# Mutating a minibinder against a TfoX N-terminal domain-containing protein

The target is a TfoX N-terminal domain-containing protein from Actinomycetes.

Target sequence: MRRVSTSRSTVDHLLEQLEPLPVRVRAMFGEYGLYCDERFVGVVCDDVLHLKPTAATEGLAEGSPYPGAKPHRIVGADAVEDPALLQRLVAGTAEALPARRR

Starting binder: MDKEFIESMKAMVDEAETKKELEVLFKYYMSRYGLPGLSEEERKRIFKEGFEEARKEFEERIRNQ

This is the structural model for those sequences.
Amino acid sequence: MRRVSTSRSTVDHLLEQLEPLPVRVRAMFGEYGLYCDERFVGVVCDDVLHLKPTAATEGLAEGSPYPGAKPHRIVGADAVEDPALLQRLVAGTAEALPARRR
Amino acid sequence: MDKEFIESMKAMVDEAETKKELEVLFKYYMSRYGLPGLSEEERKRIFKEGFEEARKEFEERIRNQ
Repeated sequence: MRRVSTSRSTVDHLLEQLEPLPVRVRAMFGEYGLYCDERFVGVVCDDVLHLKPTAATEGLAEGSPYPGAKPHRIVGADAVEDPALLQRLVAGTAEALPARRR
Repeated sequence: MDKEFIESMKAMVDEAETKKELEVLFKYYMSRYGLPGLSEEERKRIFKEGFEEARKEFEERIRNQ
């Protein structure tokens, strides 16, 4: 398999499930970075959302989104299809991260 | 250098929390990103120049914290 990127439809679905949170994505070499409240909260790699490890996502399985990455919190399909849970995970991650404003 | 490349470099700077993480990100994505129509030498030069700009932006971010 030559493809290891994230489809736009995966990203669009995540954004729909996250309304009305202040989220956006930025393309990143075939994957996507996810921002909430202008904080970088995670990456979407291989069609799977990986959130930065914070207390807000304790209990989620851990994995690396790419070789050499520190463990991230993997957002499974059950959480993606539960908008209230997904929004709590994403907003909670943003709130737990240090301010990264420039 | 095209806009998608520049925007992707900026996202990498936003993602990295340490200089080591920036280097890991760059190495991973450099292996995956094609630049059609360029020689291997030109491709390597463009990636090297892009990484140097990303490193400078990252260092400025850290300095201003």

All structures here, and all verdicts on whether binding rises, falls or holds steady, are computed rather than measured.

## Step 1: S8F and A11E

Relative to the parent sequence, the best design so far, S8F with A11E is predicted to bind far worse. The binder's Ser8 normally hydrogen-bonds to the target backbone at Ala27 and Phe29, while Ala11 nestles against target Arg26 and Met28. The variant has no reliable pose, perhaps because larger side chains crowd this close approach.

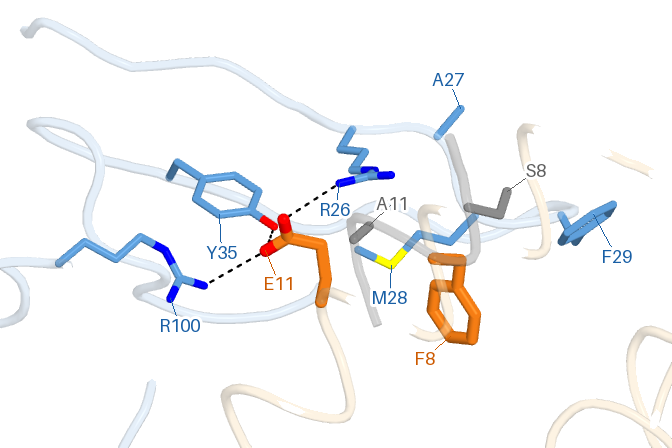
S8F and A11E near target Arg26, Ala27, Met28 and Phe29, with old side chains gray, new ones orange and target residues blue. The close-ups each come from a single predicted structure, whose polar contacts are dashed; the description keeps to bonds found in a majority of the models.

## Step 2: A11S and E15R

With A11S and E15R, predicted binding drops sharply. The parent's Glu15 lies against target Phe40 and Val43 and hydrogen-bonds to Tyr66. Arginine reverses its charge and serine makes position 11 polar, but without a dependable pose neither can be singled out.

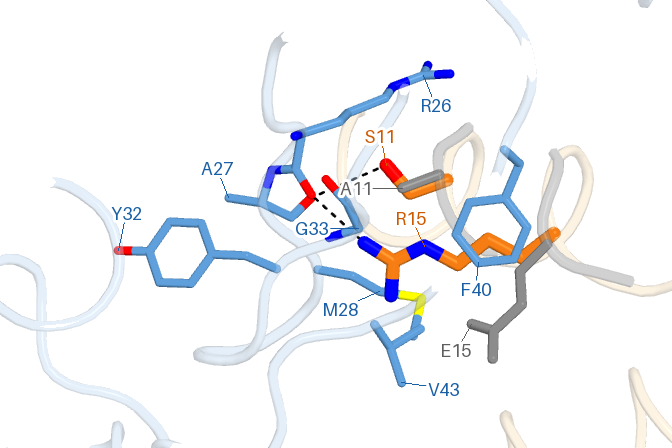
A11S and E15R with target Arg26, Met28, Phe40 and Val43.

## Step 3: S8T and Y28W

In the S8T, Y28W variant, the modelled association is much weaker. No convincing pose emerges. Threonine keeps the hydroxyl of binder Ser8 but adds a methyl, and tryptophan enlarges the ring resting on target Tyr66 and Pro67. Either could spoil the fit.

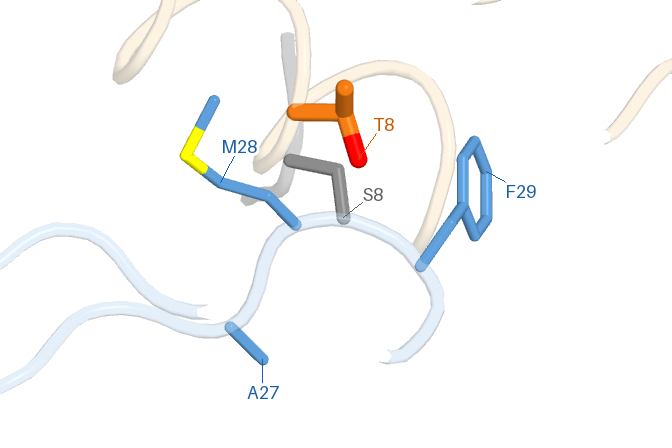
S8T beside target Ala27, Met28 and Phe29.

## Step 4: E21M and R32Y

With E21M and R32Y, the binder's predicted hold is far weaker. Its Glu21 only grazes target Lys70, but Arg32 hydrogen-bonds to the target's Val4 backbone and forms a salt bridge with Glu31. Tyrosine cannot supply that charge, which may be why the variant's placement is uncertain.

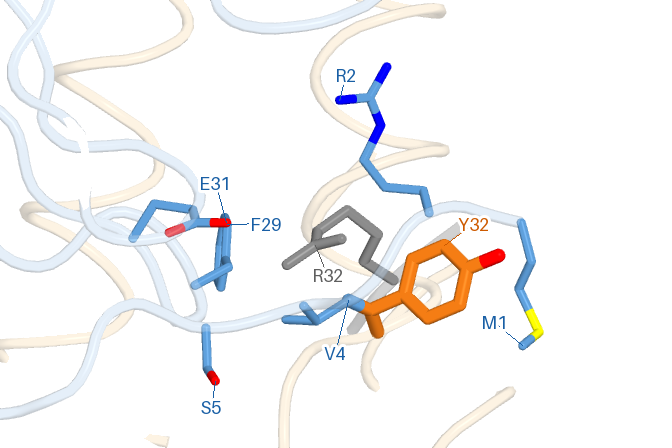
R32Y near target Val4, Ser5 and Glu31.

## Step 5: L25F and Y33F

L25F and Y33F leave predicted binding about as it is. The new Phe25 still meets target Tyr66, and Phe33 still meets target Phe29, suggesting that the binder's Tyr33 hydroxyl is dispensable here. The parent sequence stays.

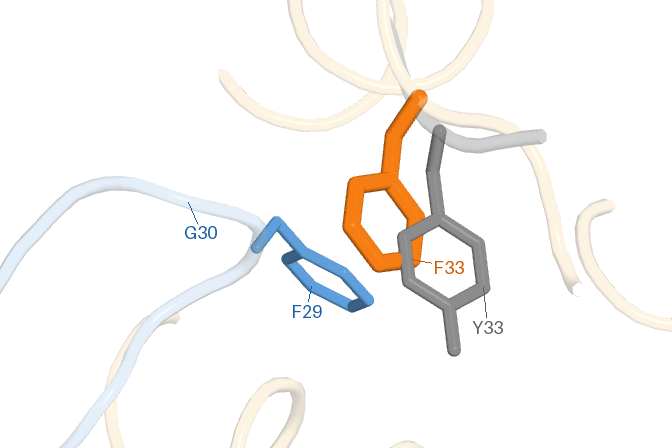
Y33F beside target Phe29 and Gly30.

## Step 6: D14V and R61L

Making D14V and R61L would be expected to compromise binding severely. Leucine removes a like-charge encounter with target Arg100, but valine gives up Asp14's salt bridge to target Arg26 and hydrogen bond to Tyr35. Those losses plausibly dominate, though no trustworthy pose is available.

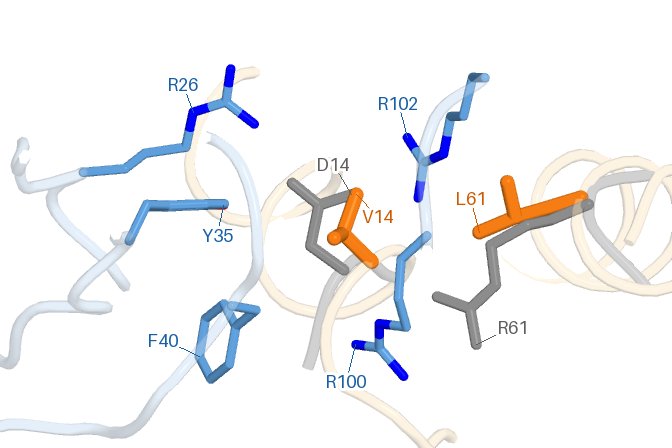
D14V and R61L, laid onto the earlier design's pose, near target Arg26, Tyr35, Phe40 and Arg100.

## Step 7: R32K

Relative to the parent sequence, R32K is predicted to bind better. Lysine keeps the salt bridge with target Glu31 and hydrogen-bonds to Ser5 instead of the Val4 backbone. The binder's Phe47 also reaches target Phe29. A slimmer side chain with the same charge may settle more easily beside this target loop. R32K is carried forward.

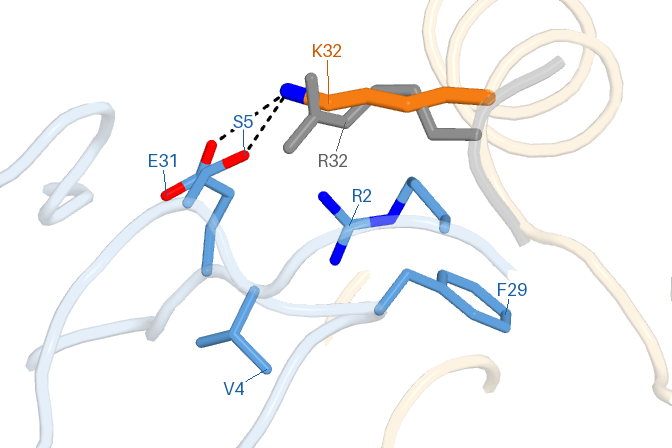
R32K with target Val4, Ser5 and Glu31.

## Step 8: K19Y and L25A

With K19Y and L25A, predicted binding goes up. Neither residue at binder position 19 makes lasting contact, and Ala25 only brushes target Tyr66, where leucine rested. However, binder Tyr29 now reaches Tyr66, binder Tyr28 hydrogen-bonds to target Glu31, and binder Met30 replaces Phe47 against target Phe29. The second helix may be seating differently. Both mutations join the parent sequence.

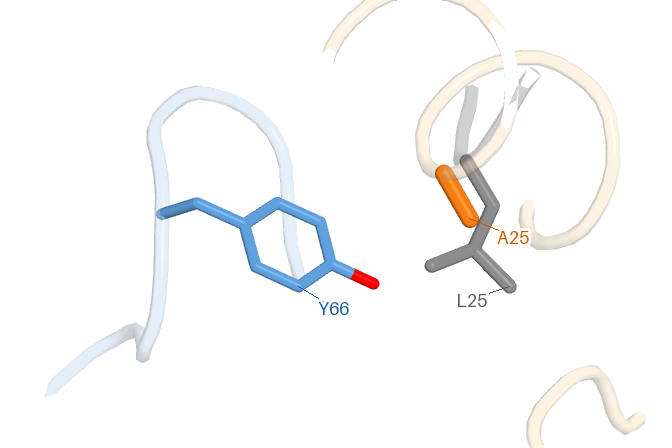
L25A beside target Tyr66.

## Step 9: A25T

In the A25T variant, the computed interaction is much weaker. Threonine gains a hydrogen bond to target Tyr66, yet the binder's first helix loses three links: Glu7 to target Arg26, Ser8 to Ala27 and Asp14 to Tyr35. Binder Glu15 takes up Arg26 and Tyr35 instead.

Size is an unlikely cause, since leucine and phenylalanine both fit here earlier. A polar, beta-branched residue may distort the helix or shift the binder, so a local gain comes at a distant cost.

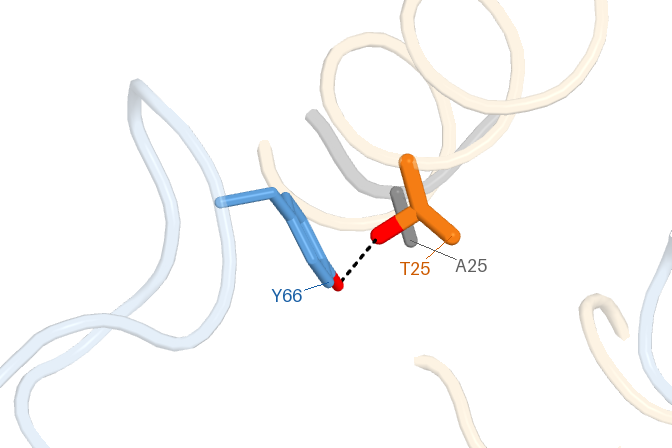
A25T next to target Tyr66.

## Step 10: F5L and E15L

With F5L and E15L, the binder's expected grip is far weaker. Leu5 still touches target Phe29. Leu15 keeps a backbone hydrogen bond to target Lys52 and finds hydrophobic neighbours in Met28 and Phe40, but cannot hydrogen-bond to Tyr66. This site may need a polar tip, although the lost ring at position 5 could also matter.

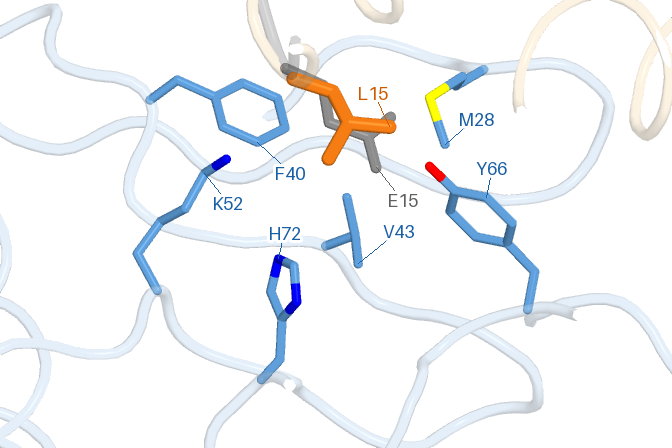
E15L among target Met28, Phe40, Val43, Lys52 and Tyr66.

## Step 11: E17K and R61V

E17K and R61V greatly weaken predicted binding. Binder Glu17 forms a salt bridge with target Lys52, whereas lysine brings a like charge and finds no steady partner. Val61 loses touch with target Arg100, and Asp14's backbone hydrogen bond to that arginine also goes. The charge reversal is a plausible, unproven cause.

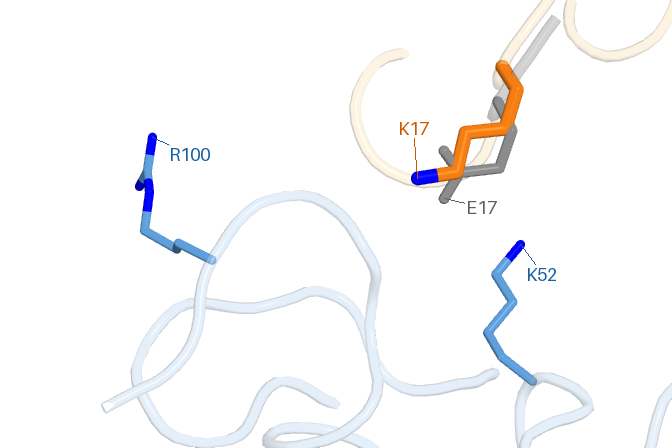
E17K near target Lys52 and Arg100.

## Step 12: F5L and E21R

Introducing F5L and E21R is predicted to impair binding badly. Leu5 again keeps contact with target Phe29, while Arg21 turns a salt bridge with target Lys70 into a meeting of positive charges. Binder Ser8 also loses its bond to target Ala27. Repulsion is a reasonable explanation, but F5L is shared with step 10 and remains suspect.

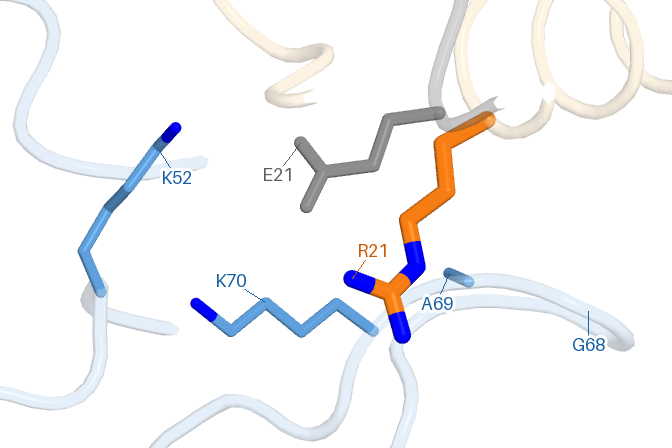
E21R near target Lys52, Gly68, Ala69 and Lys70.

## Step 13: D14A and K32L

Relative to the parent sequence, D14A with K32L is expected to bind far worse. Ala14 abandons the aspartate's contacts with target Tyr35, Phe40 and Arg100, and scarcely reaches Arg26. Leu32 gains a backbone hydrogen bond to target Arg3 but forfeits the Glu31 salt bridge. Neighbouring binder Glu15 sheds contacts too, suggesting a wider loosening.

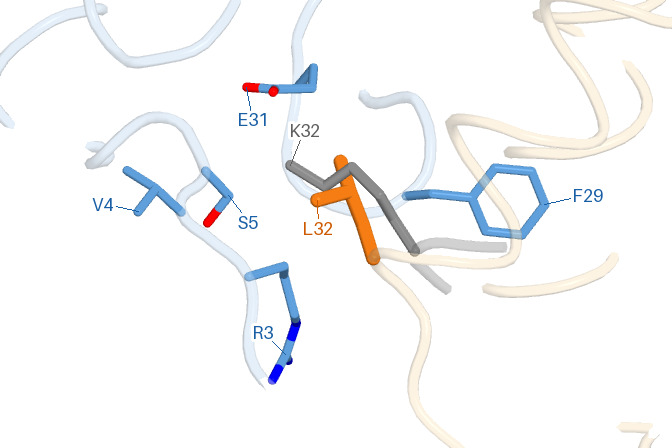
K32L with target Arg3, Val4 and Glu31.

## Step 14: K10I and M12A

With K10I and M12A, predicted binding rises. Ile10 lies against target Arg26, which lysine hardly reached, and removes a positive charge from its vicinity. Ala12 gives up most of methionine's contact with target Met28, while binder Phe26 and Phe47 close in on target Phe29. The smaller residue may make room for them, though either mutation could drive the gain. Both are kept.

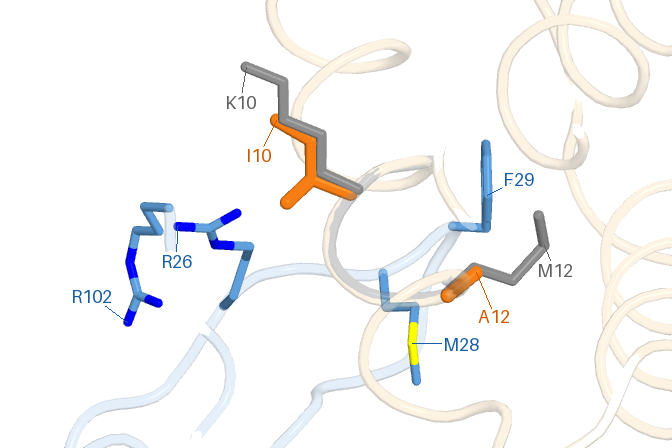
K10I and M12A near target Arg26, Met28 and Phe29.

## Step 15: D14W and E15N

In the D14W, E15N variant, the predicted interaction is far weaker. The binder's two acids hydrogen-bond to target Tyr35 and Tyr66, respectively. Tryptophan is much bulkier than aspartate, and asparagine shorter than glutamate, so both bonds may fail. The complex cannot be modelled with confidence.

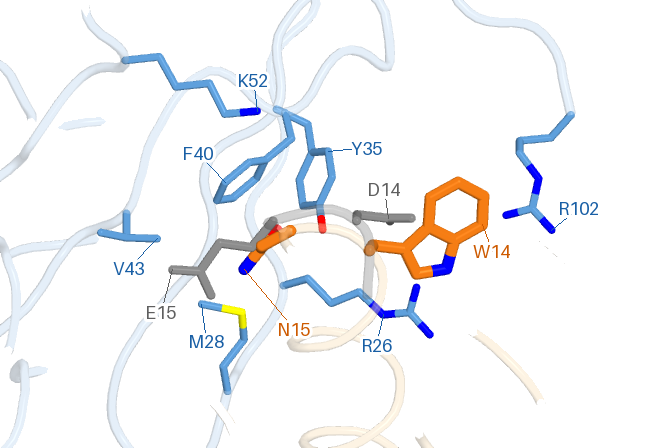
D14W and E15N near target Tyr35, Phe40, Val43 and Lys52.

## Step 16: K32D and Y33K

With K32D and Y33K, the binder's modelled hold is much weaker. Lys32 by now only skims the target, but Tyr33 covers target Phe29 and Gly30. Their replacements merely graze target Arg2 and Met1, and binder Phe47 leaves Phe29. Losing the ring may matter, as may putting an acid near target Glu31.

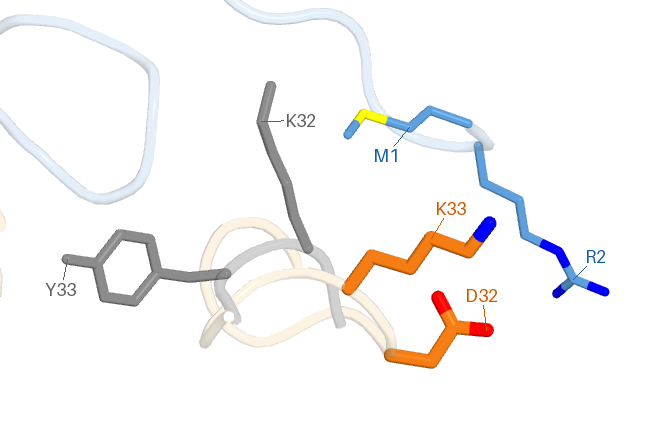
K32D and Y33K near target Met1 and Arg2, with the old binder laid onto the new pose.

## Step 17: E15M and Y29L

E15M and Y29L sharply reduce predicted binding. Binder Leu29 retains tyrosine's contacts with target Met28 and Phe29. Met15 touches more target residues than glutamate does, but loses the hydrogen bond to Tyr66, and binder Glu21 parts from its salt bridge with target Lys70. Extra hydrophobic contact apparently fails to compensate.

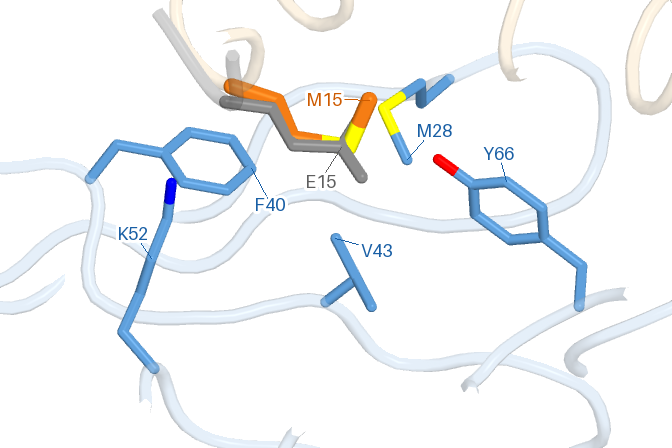
E15M among target Met28, Phe40, Val43, Lys52 and Tyr66.

## Step 18: Y29L and Y33L

If Y29L and Y33L were made, binding would be expected to suffer greatly. Both leucines still meet target Phe29, but Leu33 misses Gly30, and binder Tyr28 loses its hydrogen bond to target Glu31. These modest changes do not fully explain the drop; aromatic rings may simply fit around Phe29 better.

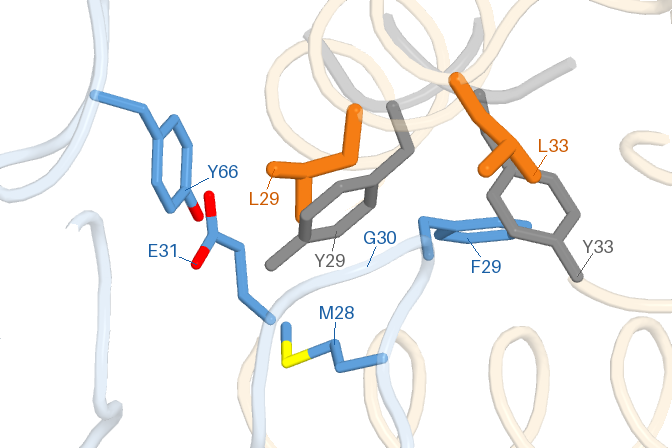
Y29L and Y33L near target Met28, Phe29, Gly30 and Glu31.

## The final design

The best design comes from step 14 and carries K10I, M12A, K19Y, L25A and R32K. It has a confidently modelled interface and is predicted to bind far better than the starting binder.

Final sequence: MDKEFIESMIAAVDEAETYKELEVAFKYYMSKYGLPGLSEEERKRIFKEGFEEARKEFEERIRNQ

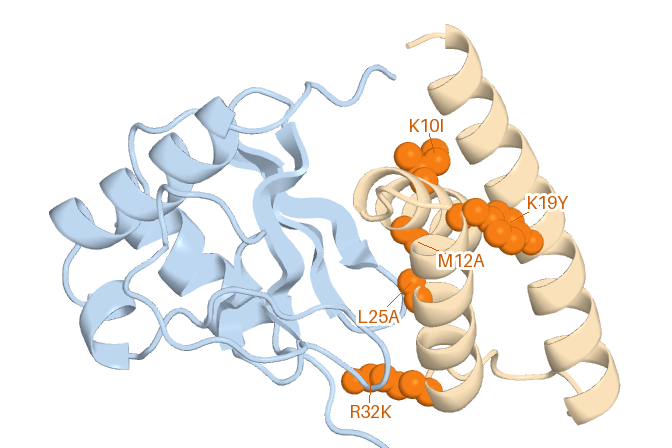
The final complex, with the target pale blue, the binder pale orange and side chains that differ from the start as orange spheres.

## What this target wants from a binder

The predictions favor an aromatic cluster around target Phe29, formed by binder Phe5, Phe26, Tyr29, Tyr33 and Phe47. Phenylalanine appears acceptable at 33. Along the target's Arg26 to Met28 strand, they favor small residues at binder positions 8, 11 and 12, including serine for backbone hydrogen bonds at 8, with isoleucine at 10.

They also favor acids: binder Asp14 and Glu15 to hydrogen-bond with target Tyr35 and Tyr66, and Glu7, Glu17 and Glu21 to pair with target Arg26, Lys52 and Lys70. Binder Val24, Ala25 and Tyr28 cover target Tyr66, and lysine is preferred to arginine at 32.

The changes to avoid, by these predictions, are threonine at 25, added bulk at 8 and 11, replacing the acids at 14 and 15, positive charge at 17 or 21, losing it at 32, and trading the rings around target Phe29 for leucine. Only R32K and A25T are tested alone, so the other preferences are inferences from paired mutations and modelled contacts.